# Side-chain swaps in a minibinder against a Methanocella DUF2240 protein

The starting design is a 71-residue minibinder that sets two helices against the C-terminal region of its target, a DUF2240 family protein from Methanocella. All structures and binding effects here are computational predictions, with no experimental measurements behind them.

Target sequence: MDELKLVIAQAFKARAKAKLTRAELAFALSLDLRWFSPDESKSVIDAGLKTGLLTEEDGRITPAFDYKAIDVPPGFRPGKDLFRKPLLERIEILLVNSGIEAASVRGLIEKKEAELCHLVTPEVAGLVIARERGLDITDLIDEVLGQLKRG

Starting design: SDEEIRRAFKRGIKNLLKFFQKIKEKNGGKLSRRVYRFFHYFILVMYDRMERFLRRRRRRRRRGRRRRRRR

Predicted starting complex, target first:
Amino acid sequence: MDELKLVIAQAFKARAKAKLTRAELAFALSLDLRWFSPDESKSVIDAGLKTGLLTEEDGRITPAFDYKAIDVPPGFRPGKDLFRKPLLERIEILLVNSGIEAASVRGLIEKKEAELCHLVTPEVAGLVIARERGLDITDLIDEVLGQLKRG
Amino acid sequence: SDEEIRRAFKRGIKNLLKFFQKIKEKNGGKLSRRVYRFFHYFILVMYDRMERFLRRRRRRRRRGRRRRRRR
Repeated sequence: MDELKLVIAQAFKARAKAKLTRAELAFALSLDLRWFSPDESKSVIDAGLKTGLLTEEDGRITPAFDYKAIDVPPGFRPGKDLFRKPLLERIEILLVNSGIEAASVRGLIEKKEAELCHLVTPEVAGLVIARERGLDITDLIDEVLGQLKRG
Repeated sequence: SDEEIRRAFKRGIKNLLKFFQKIKEKNGGKLSRRVYRFFHYFILVMYDRMERFLRRRRRRRRRGRRRRRRR
């Protein structure tokens, strides 16, 4: 979320305009910033519209926030995780891929939360299930900690 | 045995949960953000370490049986 806001702010700063067509914004992301392929730029725009960071009227796209007030850190580049699905959804997919029926996954996570006295998030409960099934969760532990830092 | 080790681990988890619930009750039903994060991290690490330990034990037993068979 925060990275997407920084990306959008930088794109509008690069064009020095508060309103851009979809094509202009896509070119800012791909050609001006050189952060994204053309297809990735379309995905950034779609994500911005879906999350409410961008609004579209009459073929023009505007940020829903004051982009000039955003401090983009020197050397900032968007991470590969910009388009990743929510953490819980990725954990659920991991459990399905391990052999758990998709319809049962949410119930198993809820049961594990209850076993842990509702002291943990659904994400952590899901990772405990994954580890009990022998799945490697090392990288996901770091992501969970990052998510909890922001809550 | 693996079952005895898992049972001891489950007791440790229960004691940890009781400890954090007691801290939560003493602080008006809330945990500080730092304590909350630590608890989540600690739970995950405990489960990860237990499964690694059991996996290492099983590999050691399999290696021992293979050497015995070759002799």

Binder helix 1 brings Leu17 and Gln21 to target Leu116 and the loop that follows it. Helix 2 supplies most of the contacts. His40 sits by target Val120 and Thr121, Leu44 meets Val124, Leu127 and Ile141, and Tyr47 lies against Val128 and Glu132. Binder Asp48 forms a salt bridge with target Arg131, which also has binder Arg52 and Arg55 nearby.

Each design is built on the best one so far, called the template. Residues numbered above 100 always belong to the target, and the rest to the binder.

## His40Asn

The His40Asn variant shows greatly improved predicted binding. Asparagine keeps histidine's packing against target Val120, Val124 and Leu148 and its hydrogen bond to the Thr121 backbone, then adds one to the Leu119 backbone. Binder Tyr36 also settles onto this loop, although Leu17 and Gln21 lose Leu119. The compact amide probably suits the loop's exposed backbone better than the ring does. This design becomes the template.

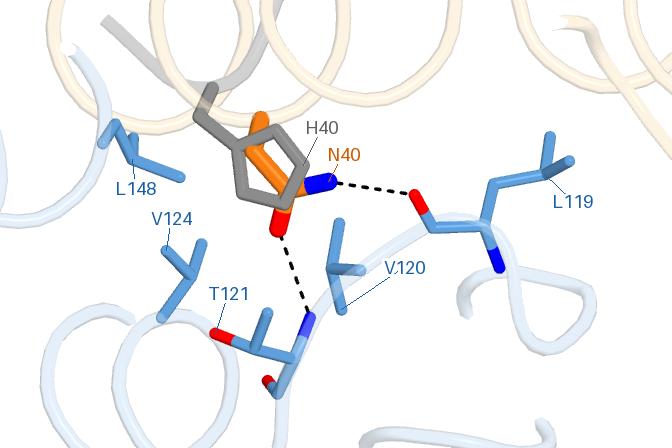
His40Asn, with the old side chain in gray, the new one in orange, and target Leu119, Val120, Thr121, Val124 and Leu148 in blue. In every panel, a dashed line is a polar contact in that particular model; the text goes by what most predictions agree on, which may be fewer bonds.

## Tyr47Val

The Tyr47Val variant probably binds far worse, according to the prediction. Tyrosine spans target Val128 and Glu132, whereas valine touches Val128 and Arg131. A short, branched side chain seems a poor substitute for the broad ring on this helix surface. Tyr47 stays.

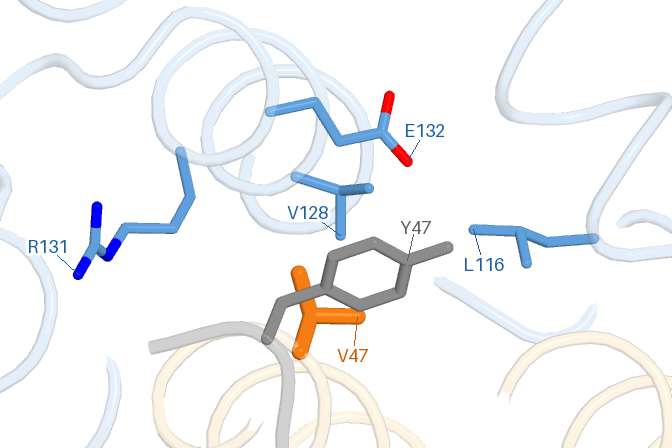
Tyr47Val beside target Val128, Arg131 and Glu132.

## Arg33Trp

Arg33Trp, compared with the template, is predicted to preserve affinity. In the template, this arginine near the start of helix 2 only grazes target Gly151, and tryptophan merely brushes Lys149. Neither is much engaged, which may explain the indifference. The swap is not kept.

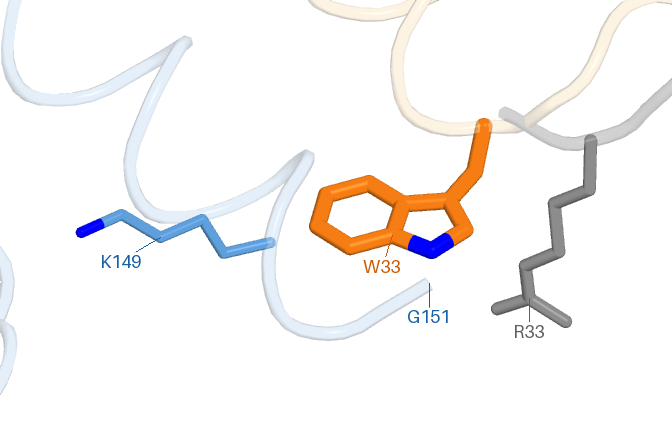
Tyr-free close-up of Arg33Trp near target Lys149 and Gly151.

## Tyr47Ile

The predicted binding outlook for Tyr47Ile is strongly negative. Like valine, isoleucine holds target Val128 and trades Glu132 for Arg131. An extra carbon apparently cannot replace the flat face of tyrosine, which remains in place.

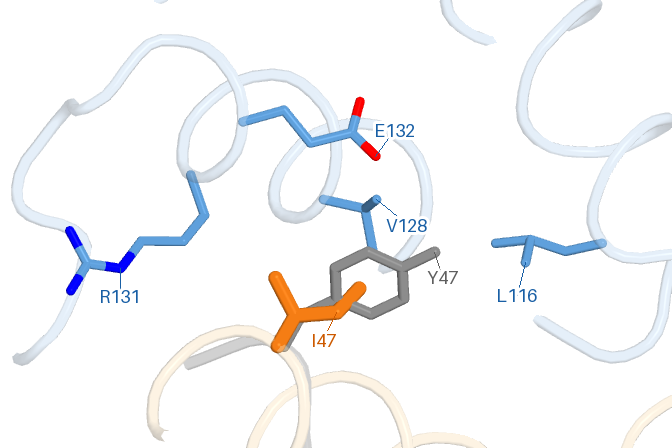
Tyr47Ile beside target Val128, Arg131 and Glu132.

## Leu17Tyr/Leu44Trp

The modelled grip of the Leu17Tyr/Leu44Trp variant loosens sharply. In the template, Leu17 rests on target Leu116 and Cys117, while Leu44 sits among Val124, Leu127, Ile141 and Val144. The variant cannot be placed reliably, so its contacts are unknown. Crowding by the larger rings is plausible at either site, and both swaps are dropped.

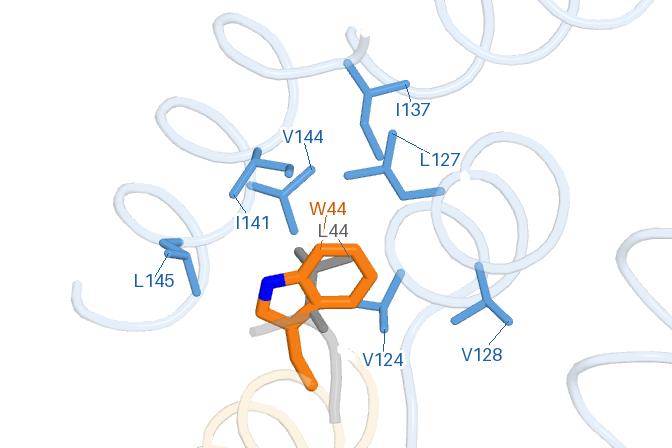
The Leu44Trp swap among target Val124, Leu127, Ile141 and Val144.

## Tyr47Asp/Glu51Asp

The Tyr47Asp/Glu51Asp variant shows greatly reduced predicted binding and has no dependable bound arrangement. It removes the ring from target Val128 and Glu132 and shortens the side chain lying against Arg131. An aspartate at 47 could also repel Glu132, but the two effects cannot be separated. The template stands.

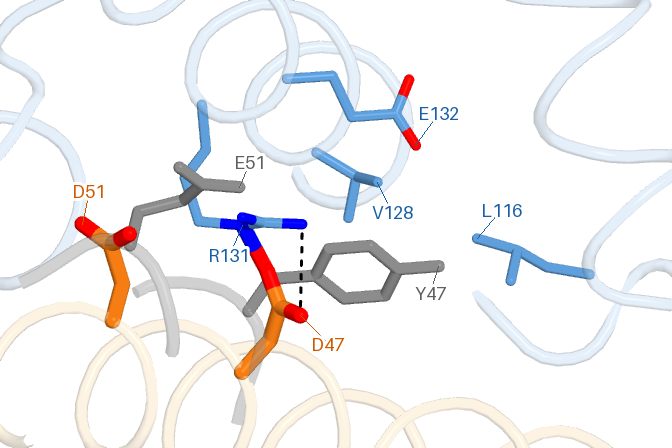
Tyr47Asp/Glu51Asp near target Val128, Arg131 and Glu132.

## Tyr36Arg/Glu51Pro

The Tyr36Arg/Glu51Pro variant is expected to bind worse. Tyr36 covers target Leu119, Val120 and Thr121 and hydrogen-bonds to the backbone of the last two. Arginine offers only a bond to the His118 backbone. Pro51 loses the contact with Arg131, which binder Arg55 now leans against, and proline may also distort helix 2. Either swap could be responsible, and neither is kept.

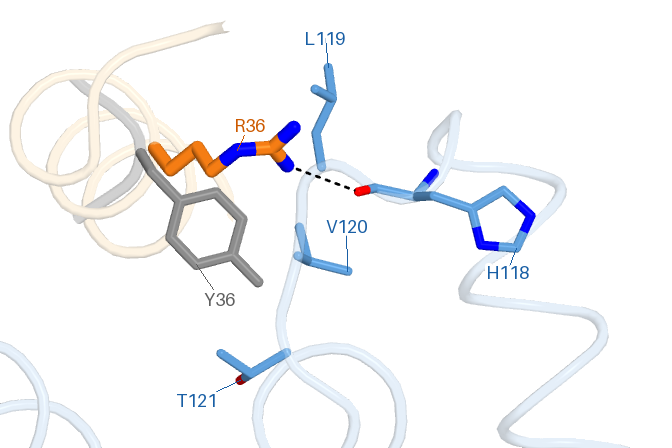
The Tyr36Arg swap along target His118, Leu119, Val120 and Thr121.

## Asn40Trp

Asn40Trp is predicted to reduce affinity relative to the template. Tryptophan still packs against target Val120, Val124 and Leu148 and bonds to the Leu119 backbone, but it touches Thr121 without the hydrogen bond. Binder Tyr36 also loses its hold on Val120 and Thr121. As with histidine, a ring here seems to hinder the neighboring tyrosine. Asn40 stays.

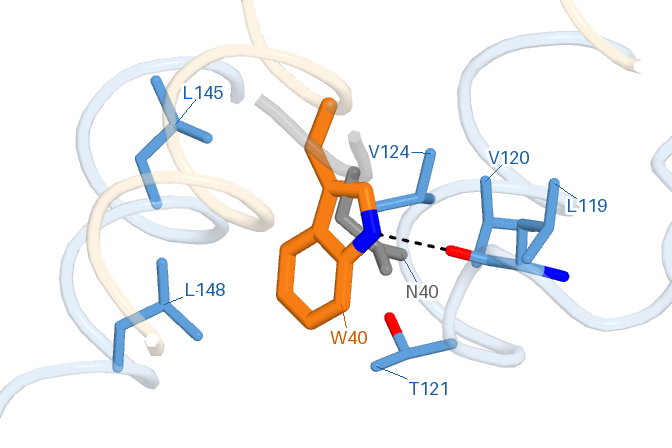
Asn40Trp beside target Leu119, Val120, Thr121, Val124 and Leu148.

## Leu44Lys

For Leu44Lys, the computed binding outlook is strongly negative, with no trustworthy placement on the target. Leucine occupies the nonpolar groove lined by target Val124, Leu127, Ile141 and Val144. Burying lysine there would strip water from a charged group, a likely reason for the loss. The swap is discarded.

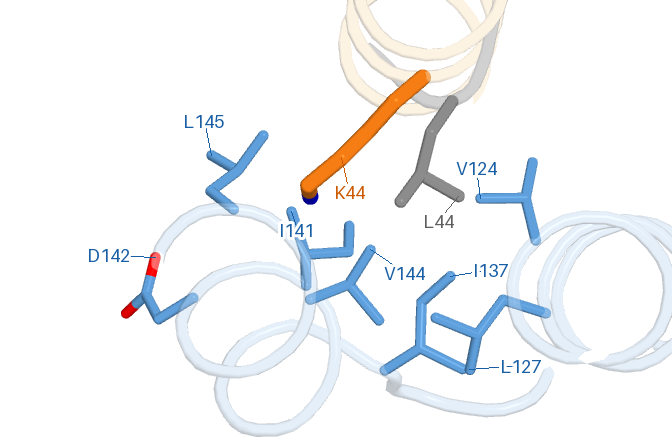
Leu44Lys laid onto the earlier design's pose, among target Val124, Leu127, Ile141 and Val144.

## Leu44Tyr

The predicted grip of the Leu44Tyr variant loosens greatly, and again its position on the target is uncertain. Tyrosine brings a rigid ring and a polar hydroxyl to the groove that leucine fills. The site probably needs a modest size as well as a nonpolar surface. Leu44 is retained.

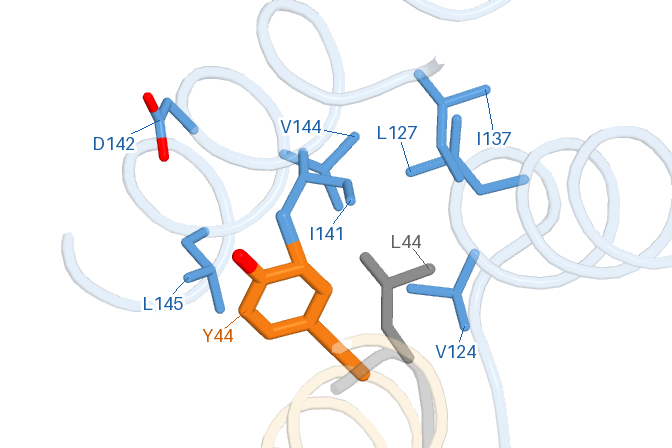
Leu44Tyr among target Val124, Leu127, Ile141 and Val144.

## Tyr47Met

The Tyr47Met variant shows much weaker computed binding. Methionine keeps target Val128 and exchanges Glu132 for Arg131. Elsewhere, binder Glu51 gains a salt bridge to Arg131 and Leu44 reaches Leu145, while Leu17 loses Cys117 and Arg6 replaces Arg55 as a like charge near Arg131. Even a long nonpolar chain falls short at 47, suggesting that ring shape matters. The template is unchanged.

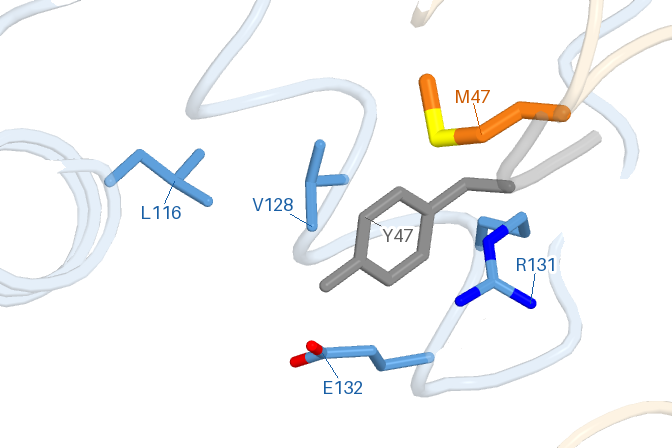
Tyr47Met beside target Val128, Arg131 and Glu132.

## Leu44Ile/Tyr47His

The Leu44Ile/Tyr47His variant is predicted to bind about as well as the template. Isoleucine stays in the groove, keeping target Leu127 and Ile141 and exchanging Val124 and Val144 for Val128 and Ile137. His47 touches only Val128, so the Glu132 contact appears dispensable in this pairing. Retaining an aliphatic chain at 44 and a flat ring at 47 may be enough, though neither swap is tested alone. The pair is not adopted.

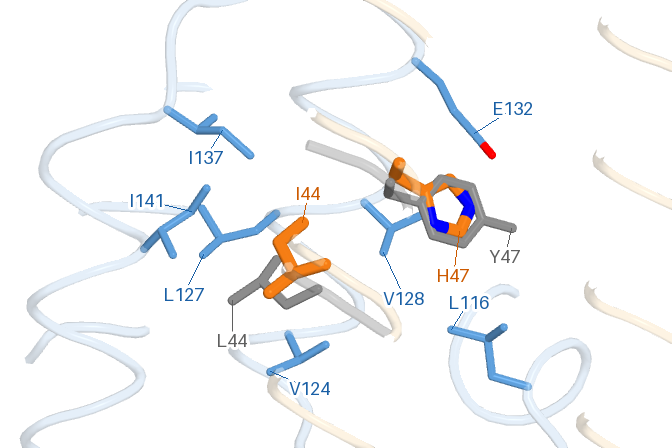
Leu44Ile/Tyr47His against target Leu127, Val128, Ile137 and Ile141.

## Leu17Trp

Leu17Trp, set against the template, is predicted to reduce affinity greatly. Leucine fits against target Leu116 and Cys117, where a helix turns into the loop, but the tryptophan variant yields no reliable complex. The indole may be too bulky for this corner. Leu17 stays.

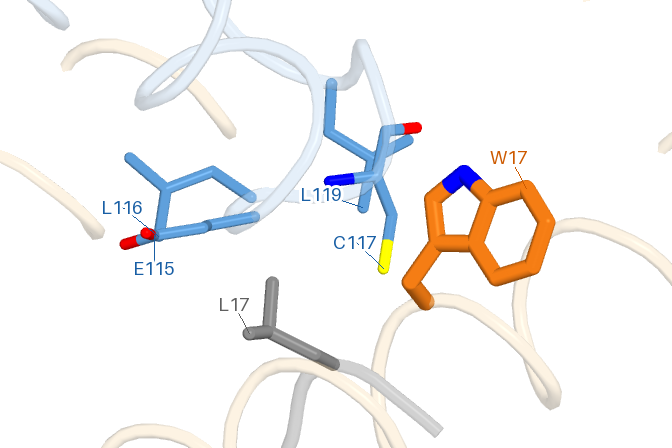
Leu17Trp near target Leu116, Cys117 and Leu119.

## Asp48Glu

The predicted binding outlook for Asp48Glu is neutral. Both acids form a salt bridge with target Arg131. The longer glutamate packs against that arginine instead of Ile141, and binder Leu44 also loses Ile141. The preserved charge pair probably matters more than chain length. The template keeps Asp48.

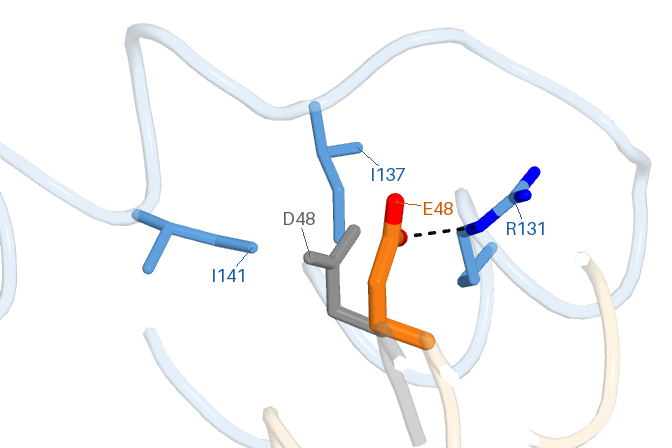
Asp48Glu beside target Arg131 and Ile141.

## Leu17Glu

The computed grip of the Leu17Glu variant loosens markedly. Glutamate touches the same target residues as leucine, Leu116 and Cys117, so the contacts alone do not explain the loss. Placing a carboxylate against nonpolar side chains, close to target Glu115, may be the cost. The swap is dropped.

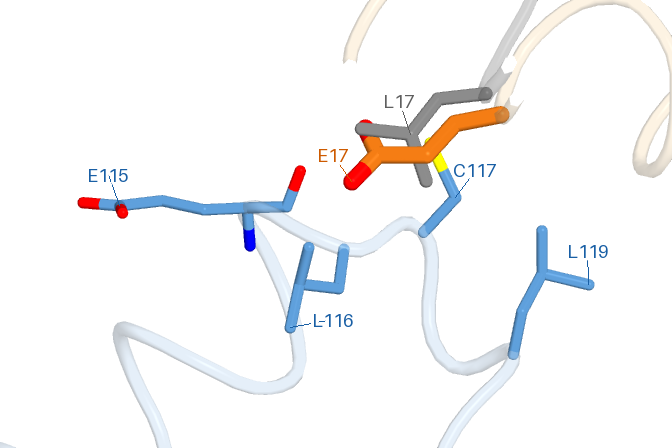
Leu17Glu beside target Glu115, Leu116 and Cys117.

## Arg37Tyr

The Arg37Tyr variant shows improved predicted binding. Arginine touches target Leu148 and Gly151 and bonds to the Gly151 backbone. Tyrosine gives up Gly151 to lie across Leu145, Leu148 and Lys149, while binder Leu44 shifts from Val144 to Leu145. The ring probably covers this leucine-rich helix face better, and it removes a positive charge near Lys149. This design is the new template.

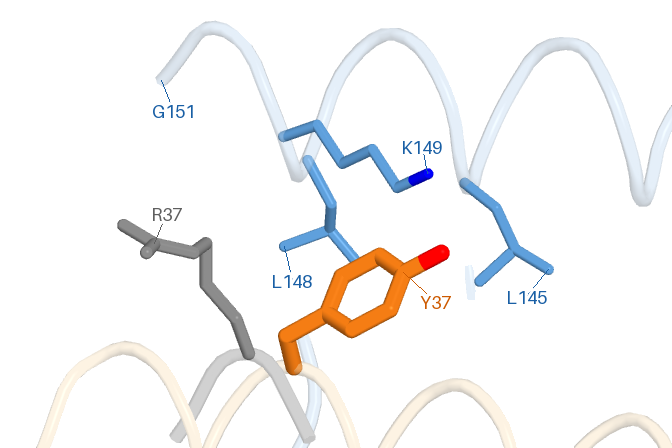
Arg37Tyr against target Leu145, Leu148, Lys149 and Gly151.

## Lys24Arg/Arg55Glu

The Lys24Arg/Arg55Glu variant probably binds better, judging by the prediction. On helix 1, Lys24 only skims the target loop, whereas arginine hydrogen-bonds to the backbone of Cys117 and His118 and packs against Leu119. Binder Phe20 now meets Leu119 too. On helix 2, Arg55 has no lasting contact, but glutamate forms a salt bridge with Arg131.

Arginine's several hydrogen-bond donors suit a loop backbone, and an acid complements Arg131, so either swap or both may account for the gain. Both are carried into the template.

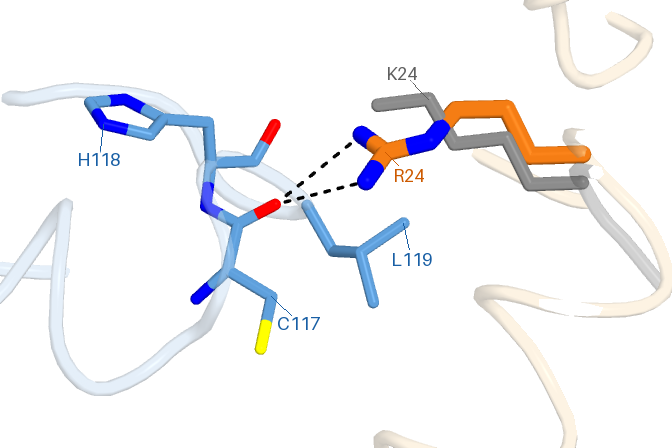
The Lys24Arg swap beside target Cys117, His118 and Leu119.

## Phe20His

Phe20His is predicted to lower affinity substantially compared with the template. Phenylalanine packs against target Leu119, which the smaller, more polar histidine scarcely reaches. Binder Tyr36 also loses Leu148. New contacts from Ile43 to Val120, Asp48 to Ile141 and Arg52 to Thr138 do not compensate, suggesting that nonpolar cover over Leu119 matters. Phe20 stays.

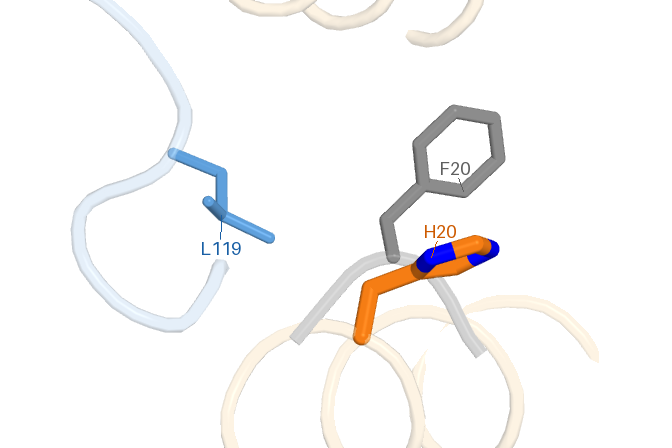
Phe20His beside target Leu119.

## Leu17Ile/Glu51Gln

The modelled binding outlook for Leu17Ile/Glu51Gln is neutral. Isoleucine keeps target Leu116 and Cys117 and adds Leu119, while glutamine touches Arg131 and Glu132 just as glutamate does. Binder Leu44 loses Ile141. Both swaps roughly preserve size, which may be why the pair is tolerated. Neither is carried forward.

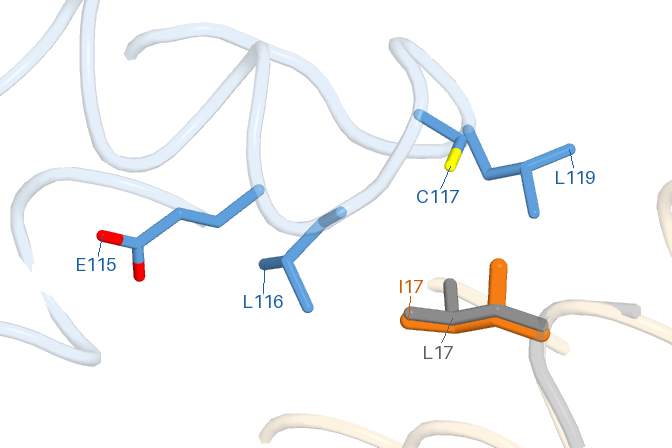
The Leu17Ile swap against target Leu116, Cys117 and Leu119.

## The best design

The best design carries Lys24Arg/Arg37Tyr/His40Asn/Arg55Glu. It is predicted to bind far better than the starting design, and its interface is modelled with confidence.

Final sequence: SDEEIRRAFKRGIKNLLKFFQKIREKNGGKLSRRVYYFFNYFILVMYDRMERFLERRRRRRRRGRRRRRRR

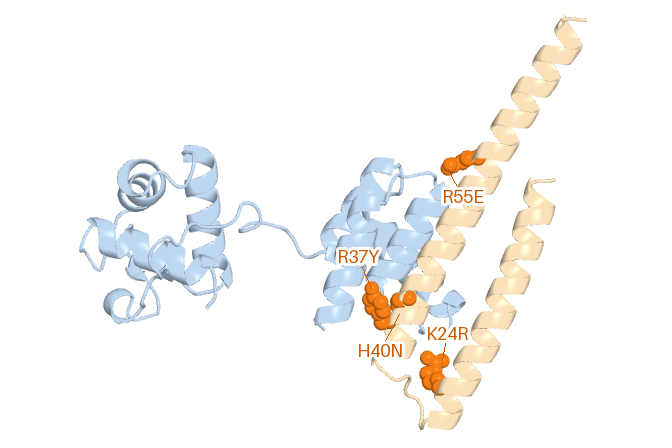
The final complex, with the target in pale blue, the binder in pale orange, and side chains that differ from the start as orange spheres.

## What this target wants

Along the target loop from Cys117 to Thr121, the predictions favor backbone hydrogen bonds surrounded by nonpolar packing. A compact asparagine at binder position 40 does better than histidine or tryptophan, with Tyr36 lying alongside it. Phe20 covers Leu119, and Arg24 bonds to the loop backbone, although its benefit is seen only together with Glu55.

On the target's helices, the predictions favor medium aliphatic side chains at binder positions 17 and 44, a flat ring at 47 over Val128, and tyrosine at 37 across Leu145 and Leu148. Target Arg131 pairs with acids at 48 and 55, and either aspartate or glutamate serves at 48. Position 33 appears to contribute little.

The changes to avoid, on these predictions, are bulky rings or charges at 17 and 44, valine, isoleucine or methionine in place of the ring at 47, and a more polar ring at 20.